# A nanobody interface on a bacterial PqqD family protein

The nanobody covers a surface of its target, a bacterial PqqD family protein, that comprises an exposed strand edge, a loop bearing a phenylalanine, and an adjoining helical face.

Target sequence: MEFKKNVQVRKEKFGTVIFETLKEKVFVTNETGAEIIERLKEKKTPDVIVNELASLYGASKEAIANDVNCFIENMIDQEVLAR

Starting nanobody: EVQLVESGGGLVQPGGSLRLSCAASGRISSNLVFAWFRQAPGQEREFVAGIGWAGDFTLYADSVRGRFTNSRDNSKNTLYLQMNSLRAEDTAVYYCAAFRLSPHVRPLDSGRADYWGQGTLVTVSS

Here is the predicted structure of the unmutated complex.
């Protein structure tokens, strides 16, 4: 999975801002979404992301996996992330 | 609940300036991002400028970049849009909007705002 070429990501205190520069679209997410985005930028797999975030938040891997998978699907639907 | 009230609109000549205000009240929290939209007659609402809770994020549509300045006074829970070098095409109803942050990716577009003000009319005409 890779970010689309016309996508820029900027970390902010509230989370992350995502710029899609071709159609001039802006997206936002909170700090949890920002943690997922950081790990996607590092080319980590969903399984690695789930393990790290479950440890970070002290949450079940099942709940985190649902959140991570939904986040990734949402980014693909928004044409921010490519399969 | 969040309430947004815009003010500062009016009639101005081309090349003139106006400053719009958006007073925010209610359950204001750091999980909100604010944006200005505008709607010209017969057009859809379009994004104008965005600003984060503490003023740590600003973004402008290309059509207004360099002419409009977005800002926030946290002590007054008030957003400002300073509009300079106004043109006839800037004529529109200007709306303040708020977006609630979530762990999902949320577009900052008119279909996704959680709260809207009632709008303030800006007319640029000689």

Numbering is sequential along each chain and follows no antibody scheme. Initially, the binder's CDR3 loop runs along target residues Val26 to Asn30 and reaches Phe71 and Met75 on a helix, while CDR1 and CDR2 gather around target Phe14. All structures and binding outcomes here are computed, and none has been confirmed by experiment. Every swap is in the binder, and each trial is built on and compared with the running best.

## The strand edge and its flanks

The first trial changes aspartate 56 to glycine, leucine 59 to alanine and leucine 108 to phenylalanine. Predicted affinity falls sharply. Asp56 originally sits near the like charge of target Glu12, Leu59 rests on target Phe19 and Val26, and Leu108 covers target Val26 and Val28. The variant cannot be placed reliably, so lost packing at position 59 is only one possible cause.

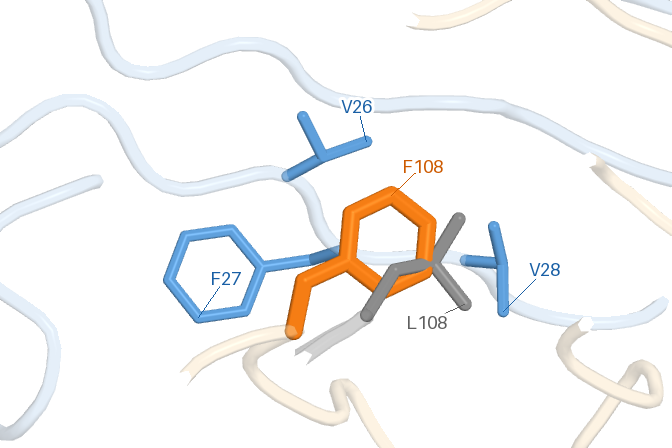
Leucine 108 to phenylalanine beside target Val26, Phe27 and Val28, with the old side chain gray, the new one orange and target residues blue. In every panel, a dashed line is a polar contact in that particular model; the discussion ignores those that don't recur across predictions.

With valine 33 to isoleucine, arginine 106 to threonine and leucine 108 to phenylalanine, computed binding goes up, and this design becomes the running best. Ile33 keeps its contact with target Phe14 and also reaches Val28, while positions 106 and 108 retain their backbone hydrogen bonds to the strand. The backbone of binder Thr58 gains a bond to target Arg10, and binder Asp62 no longer lies close to target Glu24. Fuller hydrophobic coverage may help, though no single swap can be credited.

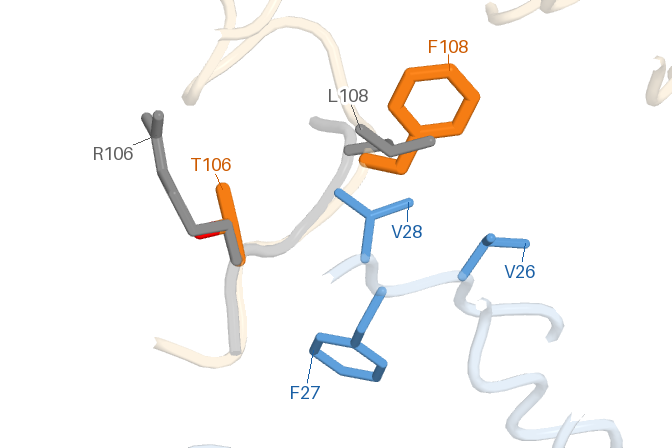
Leucine 108 to phenylalanine and arginine 106 to threonine along target Val26, Phe27 and Val28.

Changing serine 102 to valine, histidine 104 to asparagine and proline 107 to glutamate gives a much poorer predicted binder. In the running best, positions 102 and 104 form backbone hydrogen bonds with target Thr29, and Pro107 lies against target Phe27. A carboxylate may suit that aromatic neighbour badly, but there is no dependable structure to check.

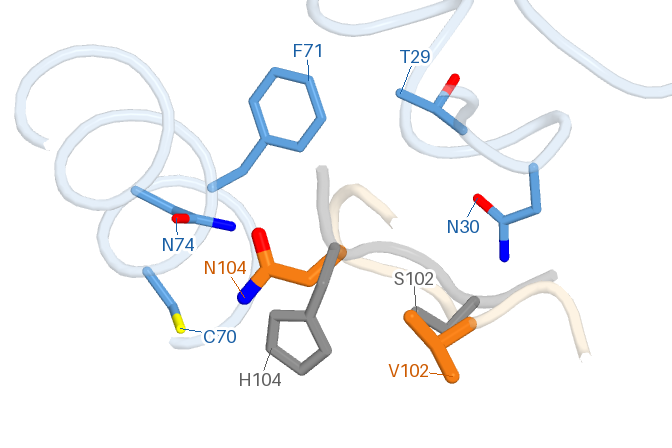
Histidine 104 to asparagine and serine 102 to valine near target Thr29, Asn30 and Asn74.

The next trial takes isoleucine 33 to methionine, leucine 59 to phenylalanine and arginine 112 to glycine, and the predicted effect is strongly negative. Met33 keeps the same partners, and position 112 has no lasting contact in either form. Phe59 still meets target Val26 but loses Phe19, and the bond from binder Thr58 to target Arg10 disappears. This suggests that the larger ring unsettles CDR2.

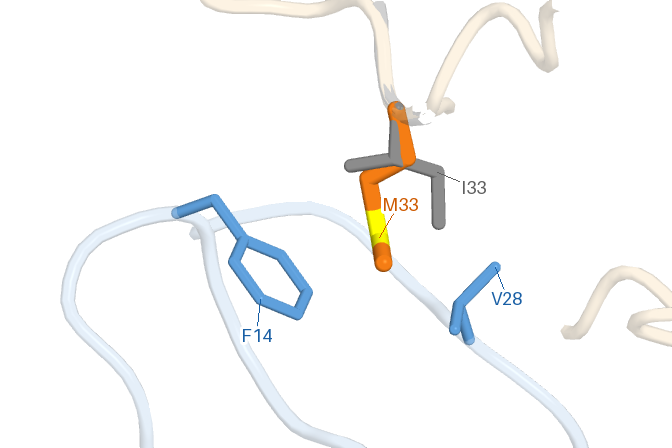
Isoleucine 33 to methionine beside target Phe14 and Val28.

## CDR3 between strand and helix

Together, histidine 104 to glycine, proline 107 to leucine and arginine 112 to glutamine are expected to reduce affinity greatly. The swaps replace residues that meet target Thr29 and Phe27, and no trustworthy complex emerges. Adding a glycine while removing a proline could leave CDR3 too flexible to align with the strand.

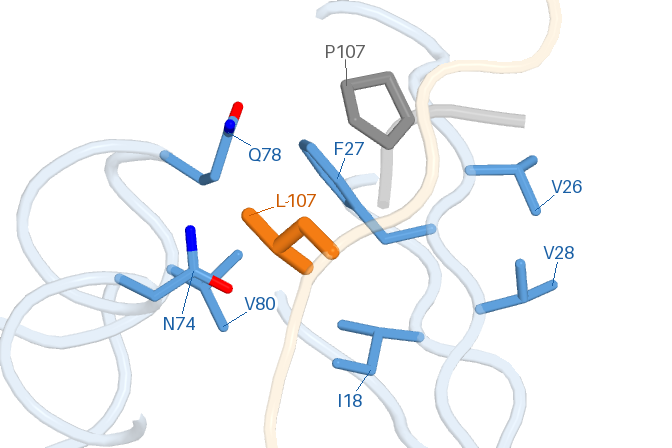
Proline 107 to leucine, laid onto the earlier design's pose, near target Phe27, Asn74 and Gln78.

On its own, histidine 104 to asparagine leaves predicted affinity about the same and is not carried forward. Asn104 keeps the backbone bond to target Thr29 and adds a hydrogen bond to target Asn74. Binder Pro103 also bonds to Thr29, but binder Val105 loses touch with target Ile18, so gains and losses may cancel.

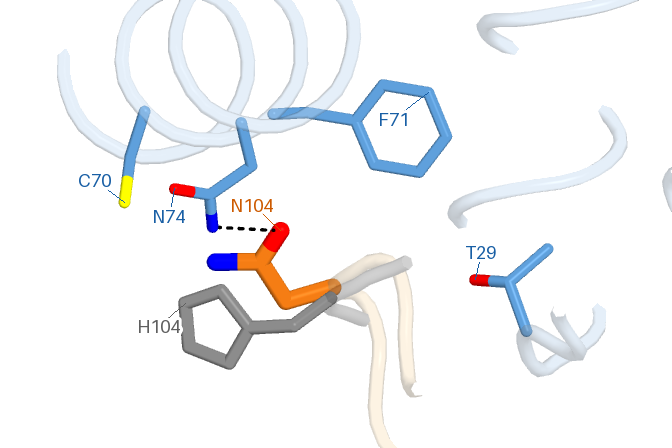
Histidine 104 to asparagine among target Thr29, Cys70, Phe71 and Asn74.

After valine 105 to alanine, threonine 106 to arginine and proline 107 to arginine, computed binding is essentially unchanged, and the running best stands. The smaller Ala105 keeps target Phe27 and Met75 but gives up Ile18 and Phe71, and positions 102 and 104 lose their bonds to target Thr29. New contacts may compensate: binder Arg107 and Asp109 reach target Lys25, while binder Pro103 and His104 meet Asp67 and Cys70 on the target helix.

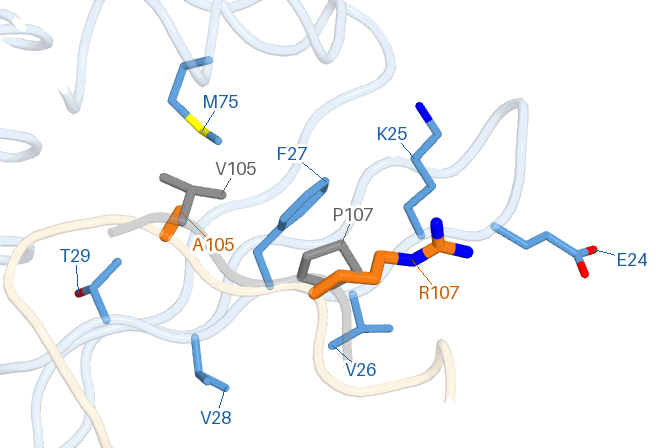
Valine 105 to alanine and proline 107 to arginine near target Lys25, Phe27 and Met75.

Swapping leucine 101 to glutamine, valine 105 to isoleucine and phenylalanine 108 to tyrosine makes predicted affinity fall steeply. Leu101 and Phe108 normally flank target Val28, with Leu101 also against target Phe14. Polar groups may be costly to bury there, and Ile105 could crowd the helix, but the variant's placement is too uncertain to tell.

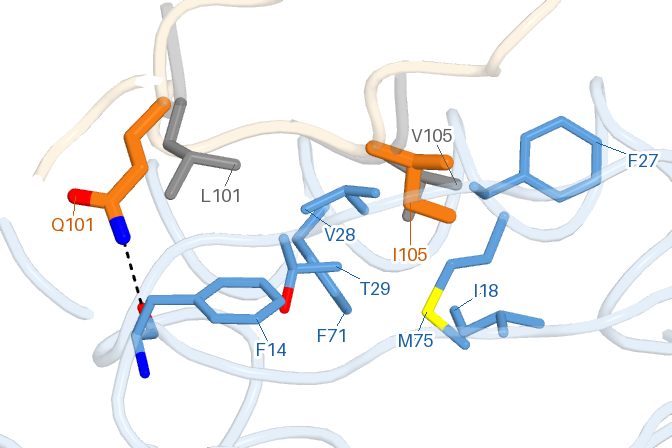
Valine 105 to isoleucine and leucine 101 to glutamine with target Phe14, Val28, Phe71 and Met75.

For serine 102 to glutamate, proline 103 to glutamate and proline 107 to isoleucine, the predicted effect is negative. Position 102 loses its bonds to target Thr29 and Asn30, and Glu103 only grazes the helix. Binder His104 takes over the backbone pairing with Asn30, suggesting that the loop has slipped. Ile107 still covers target Phe27, but binder Ile33 parts from target Phe14, and binder Phe57 from target Glu12 and Val17.

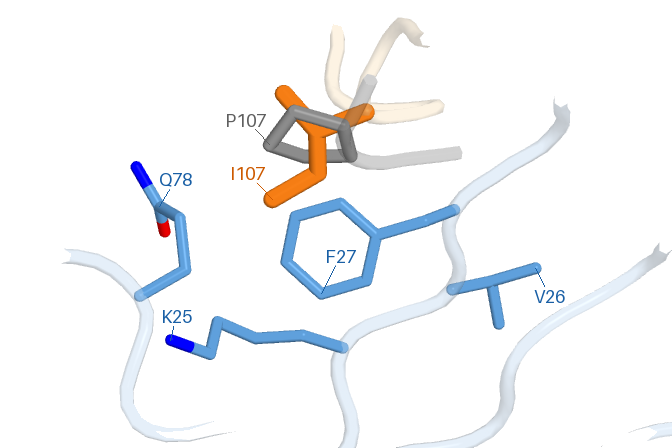
Proline 107 to isoleucine beside target Lys25, Val26, Phe27 and Gln78.

Another trial combines glycine 55 to serine, serine 102 to valine and histidine 104 to asparagine. Predicted affinity rises substantially, and all three swaps enter the running best. Ser55 brushes target Lys13 and Phe14, and Val102 preserves the backbone bonds to target Thr29 and Asn30. Asn104 settles against target Phe71 and Asn74, hydrogen bonding to the latter.

These modest changes do not fully explain so large a gain. Asn104 alone is neutral, which points to Ser55, Val102 or the combination. The earlier loss with Val102 and Asn104 may likewise reflect either the accompanying Glu107 or the absence of Ser55.

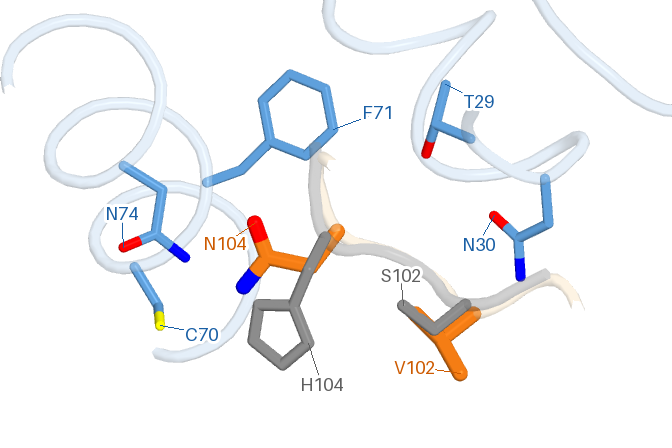
Histidine 104 to asparagine and serine 102 to valine with target Thr29, Asn30, Phe71 and Asn74.

## Around target Phe14

With isoleucine 33 to glycine, serine 55 to glycine and threonine 106 to valine, computed binding goes far down. Glycine offers nothing to replace the contact of Ile33 with target Phe14 and Val28, and the light touch of Ser55 goes too. Stripping this patch is a plausible cause, although the model settles on no clear arrangement.

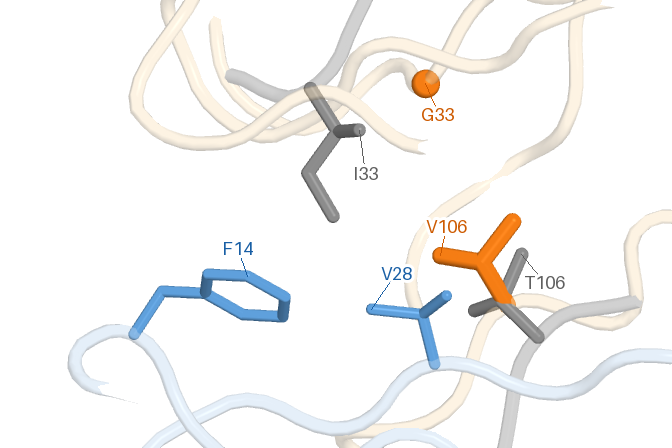
Threonine 106 to valine and isoleucine 33 to glycine near target Phe14 and Val28.

A design carrying isoleucine 33 to asparagine, serine 55 to glutamate and phenylalanine 57 to tyrosine is a far poorer predicted binder. All three swaps add polarity around target Phe14, and Glu55 may bring a negative charge near target Glu12. Without a reliable bound structure, these remain chemical inferences.

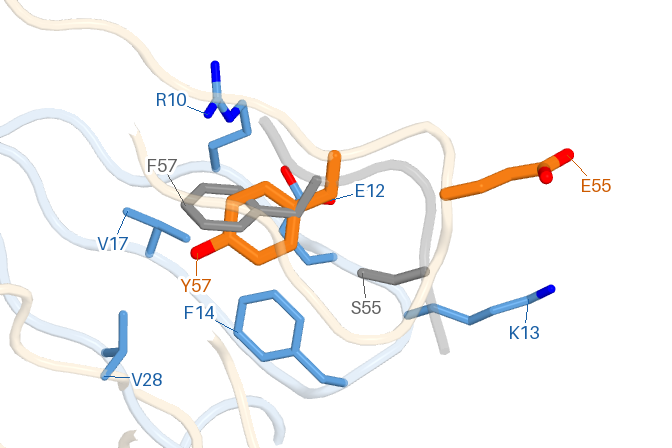
Phenylalanine 57 to tyrosine and serine 55 to glutamate, laid onto the earlier design's pose, near target Glu12, Lys13, Phe14 and Val17.

Taking leucine 101 to phenylalanine, proline 103 to glutamate and proline 107 to threonine is expected to reduce affinity severely. Target Phe14 loses contact with both binder positions 101 and 33. Glu103 moves to target Cys70, and binder Asn104 replaces Val102 as the backbone partner of target Asn30. A new bond from Thr107 to target Val26 evidently does not compensate. Both Glu103 variants show this slippage, suggesting that Pro103 helps hold the loop in register.

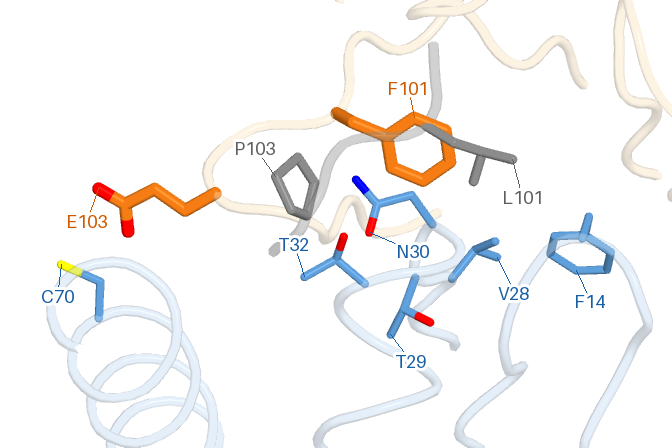
Leucine 101 to phenylalanine and proline 103 to glutamate with target Phe14, Asn30, Thr32 and Cys70.

When the swaps are alanine 54 to aspartate, phenylalanine 57 to lysine and proline 107 to methionine, predicted affinity falls a long way. Asp54 might pair with target Lys13, and Lys57 with target Glu12, yet no credible complex results. Such pairings may be a poor substitute for the Phe57 ring, which spans target Glu12, Phe14 and Val17.

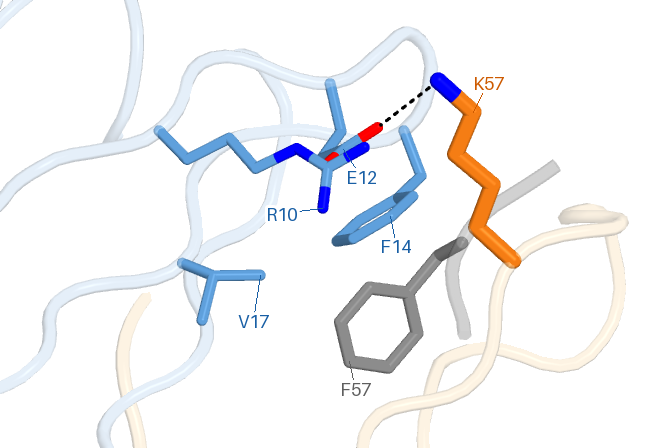
Phenylalanine 57 to lysine among target Arg10, Glu12, Phe14 and Val17.

The combination of phenylalanine 57 to tryptophan, proline 103 to isoleucine and asparagine 104 to tyrosine has a large negative predicted effect. It enlarges side chains beside both target Phe14 and the helix, and removes the amide that bonds to target Asn74. Crowding is possible, but the binding geometry is unresolved.

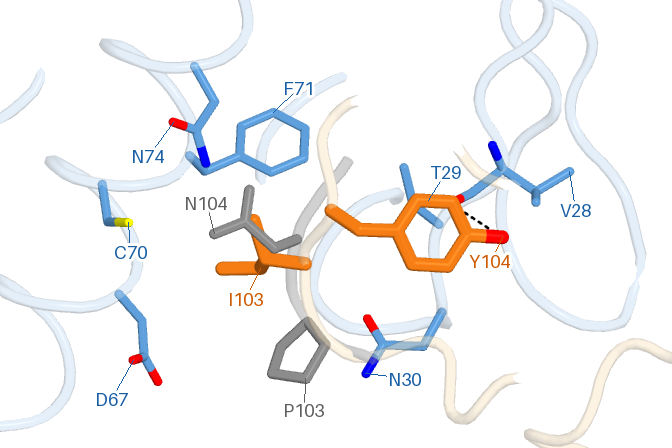
Asparagine 104 to tyrosine and proline 103 to isoleucine near target Asn30, Cys70, Phe71 and Asn74.

Following isoleucine 33 to leucine, phenylalanine 57 to valine and proline 107 to tryptophan, computed binding goes down sharply. The nanobody shifts on the target: Leu33 has no stable partner, Val57 retains only target Phe14, and binder Leu101 leaves target Phe14, Val28 and Thr29. Trp107 reaches target Gln78, apparently a small return for the broken hydrophobic cluster.

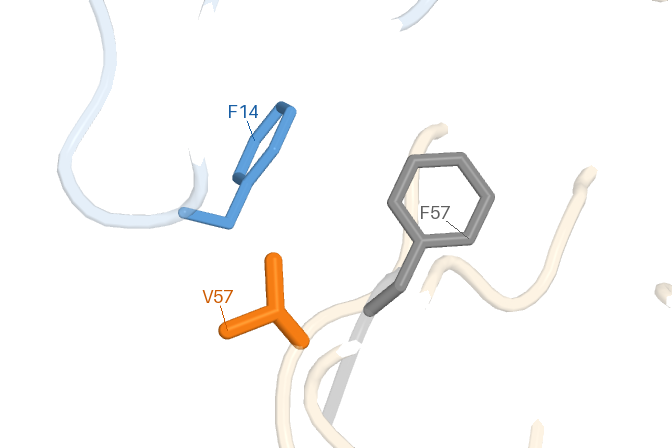
Phenylalanine 57 to valine beside target Phe14, with the old binder laid onto the new pose.

## The helical face near target Asn74

The single swap of asparagine 104 to aspartate leaves predicted affinity roughly level, so the running best keeps Asn104. Aspartate preserves the hydrogen bonds to target Thr29 and Asn74, though it no longer lies against Phe71. That packing therefore seems dispensable, and a negative charge appears tolerable here.

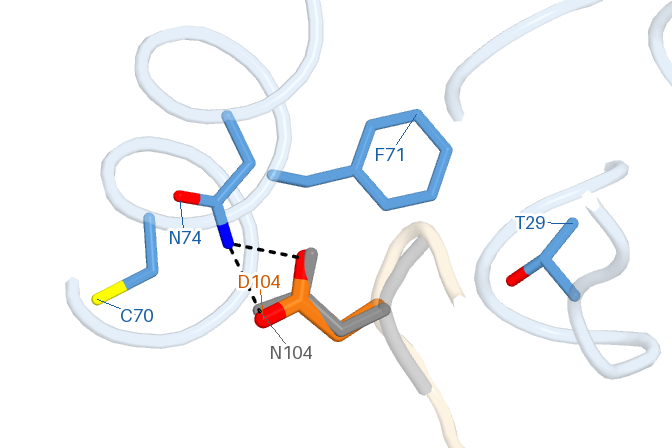
Asparagine 104 to aspartate among target Thr29, Cys70, Phe71 and Asn74.

Changing only valine 105 to proline yields a better predicted binder, which becomes the running best. Pro105 keeps target Phe71 and Met75, trades Phe27 for Ile18 and Thr29, and makes a backbone bond to Asn74. Binder Pro103 takes over the Thr29 bond from Asn104 and meets target Asp67, while Asn104 moves from target Phe71 to Cys70. The ring probably fits the hollow between strands and helix while stiffening the loop.

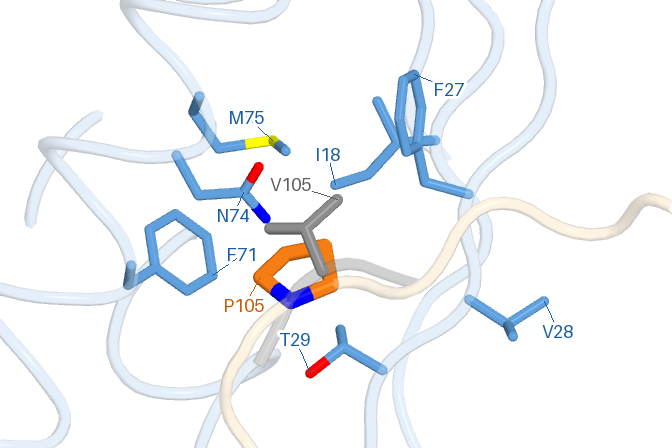
Valine 105 to proline among target Ile18, Phe27, Thr29, Phe71 and Met75.

With asparagine 104 to proline, proline 105 to alanine and threonine 106 to arginine, predicted affinity falls heavily. The swaps remove the amide facing target Asn74 and the ring against target Ile18 and Phe71, and no reliable placement is found. Ala105 and Arg106 are tolerated in an earlier background, so suspicion rests on Pro104 distorting the loop, though this trial does not isolate it.

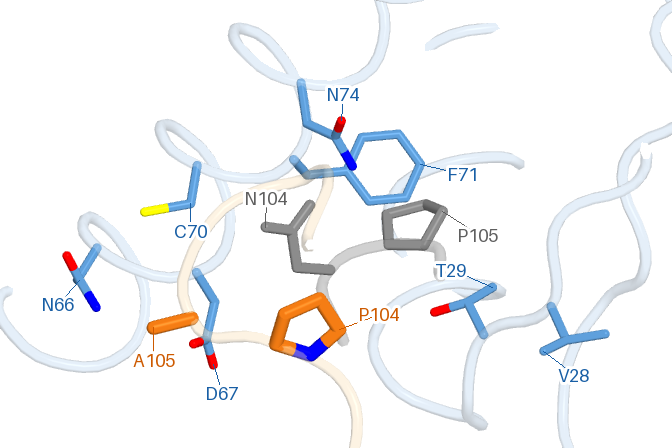
Proline 105 to alanine and asparagine 104 to proline, laid onto the earlier design's pose, near target Thr29, Cys70, Phe71 and Asn74.

## The interface as a whole

The best design overall carries valine 33 to isoleucine, glycine 55 to serine, serine 102 to valine, histidine 104 to asparagine, valine 105 to proline, arginine 106 to threonine and leucine 108 to phenylalanine. It is a far better predicted binder than the starting nanobody, and its interface is modelled with confidence.

Final sequence: EVQLVESGGGLVQPGGSLRLSCAASGRISSNLIFAWFRQAPGQEREFVAGIGWASDFTLYADSVRGRFTNSRDNSKNTLYLQMNSLRAEDTAVYYCAAFRLVPNPTPFDSGRADYWGQGTLVTVSS

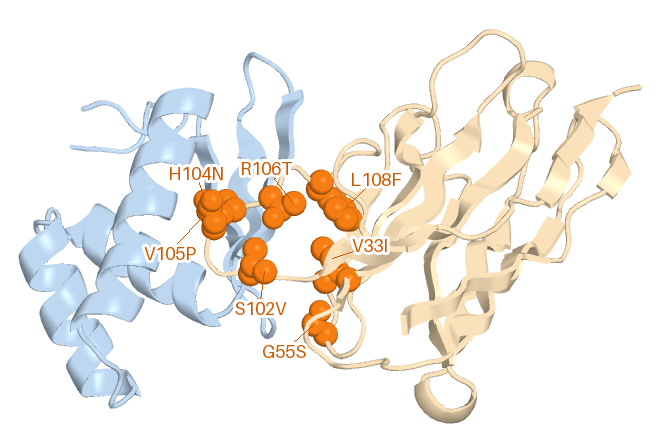
The whole final complex, with the target pale blue, the binder pale orange and side chains that differ from the start as orange spheres.

The predictions favor a CDR3 whose backbone pairs with the target, binder positions 102, 106 and 108 meeting target Asn30, Val28 and Val26 respectively. Proline at 105, facing target Ile18, Phe71 and Met75, is the one improvement isolated by a single swap. Pro103 appears to support the register, while position 104 accepts histidine, asparagine or aspartate.

They also favor well-fitted hydrophobic side chains: binder Ile33, Phe57 and Leu101 around target Phe14, and binder Leu59 and Phe108 over target Val26. Binder Ser55, Val102 and Thr106 are worth retaining, although, like Ile33 and Phe108, they are supported only in combination. Proline is the safest choice at 107, against target Phe27, with arginine tolerated in one setting.

The changes to avoid, all inferred from combined swaps, are shrinking or enlarging the side chains of the finished Phe14 cluster, making them polar, and introducing residues likely to disturb the CDR3 backbone, such as glutamate at 103 or glycine or proline at 104.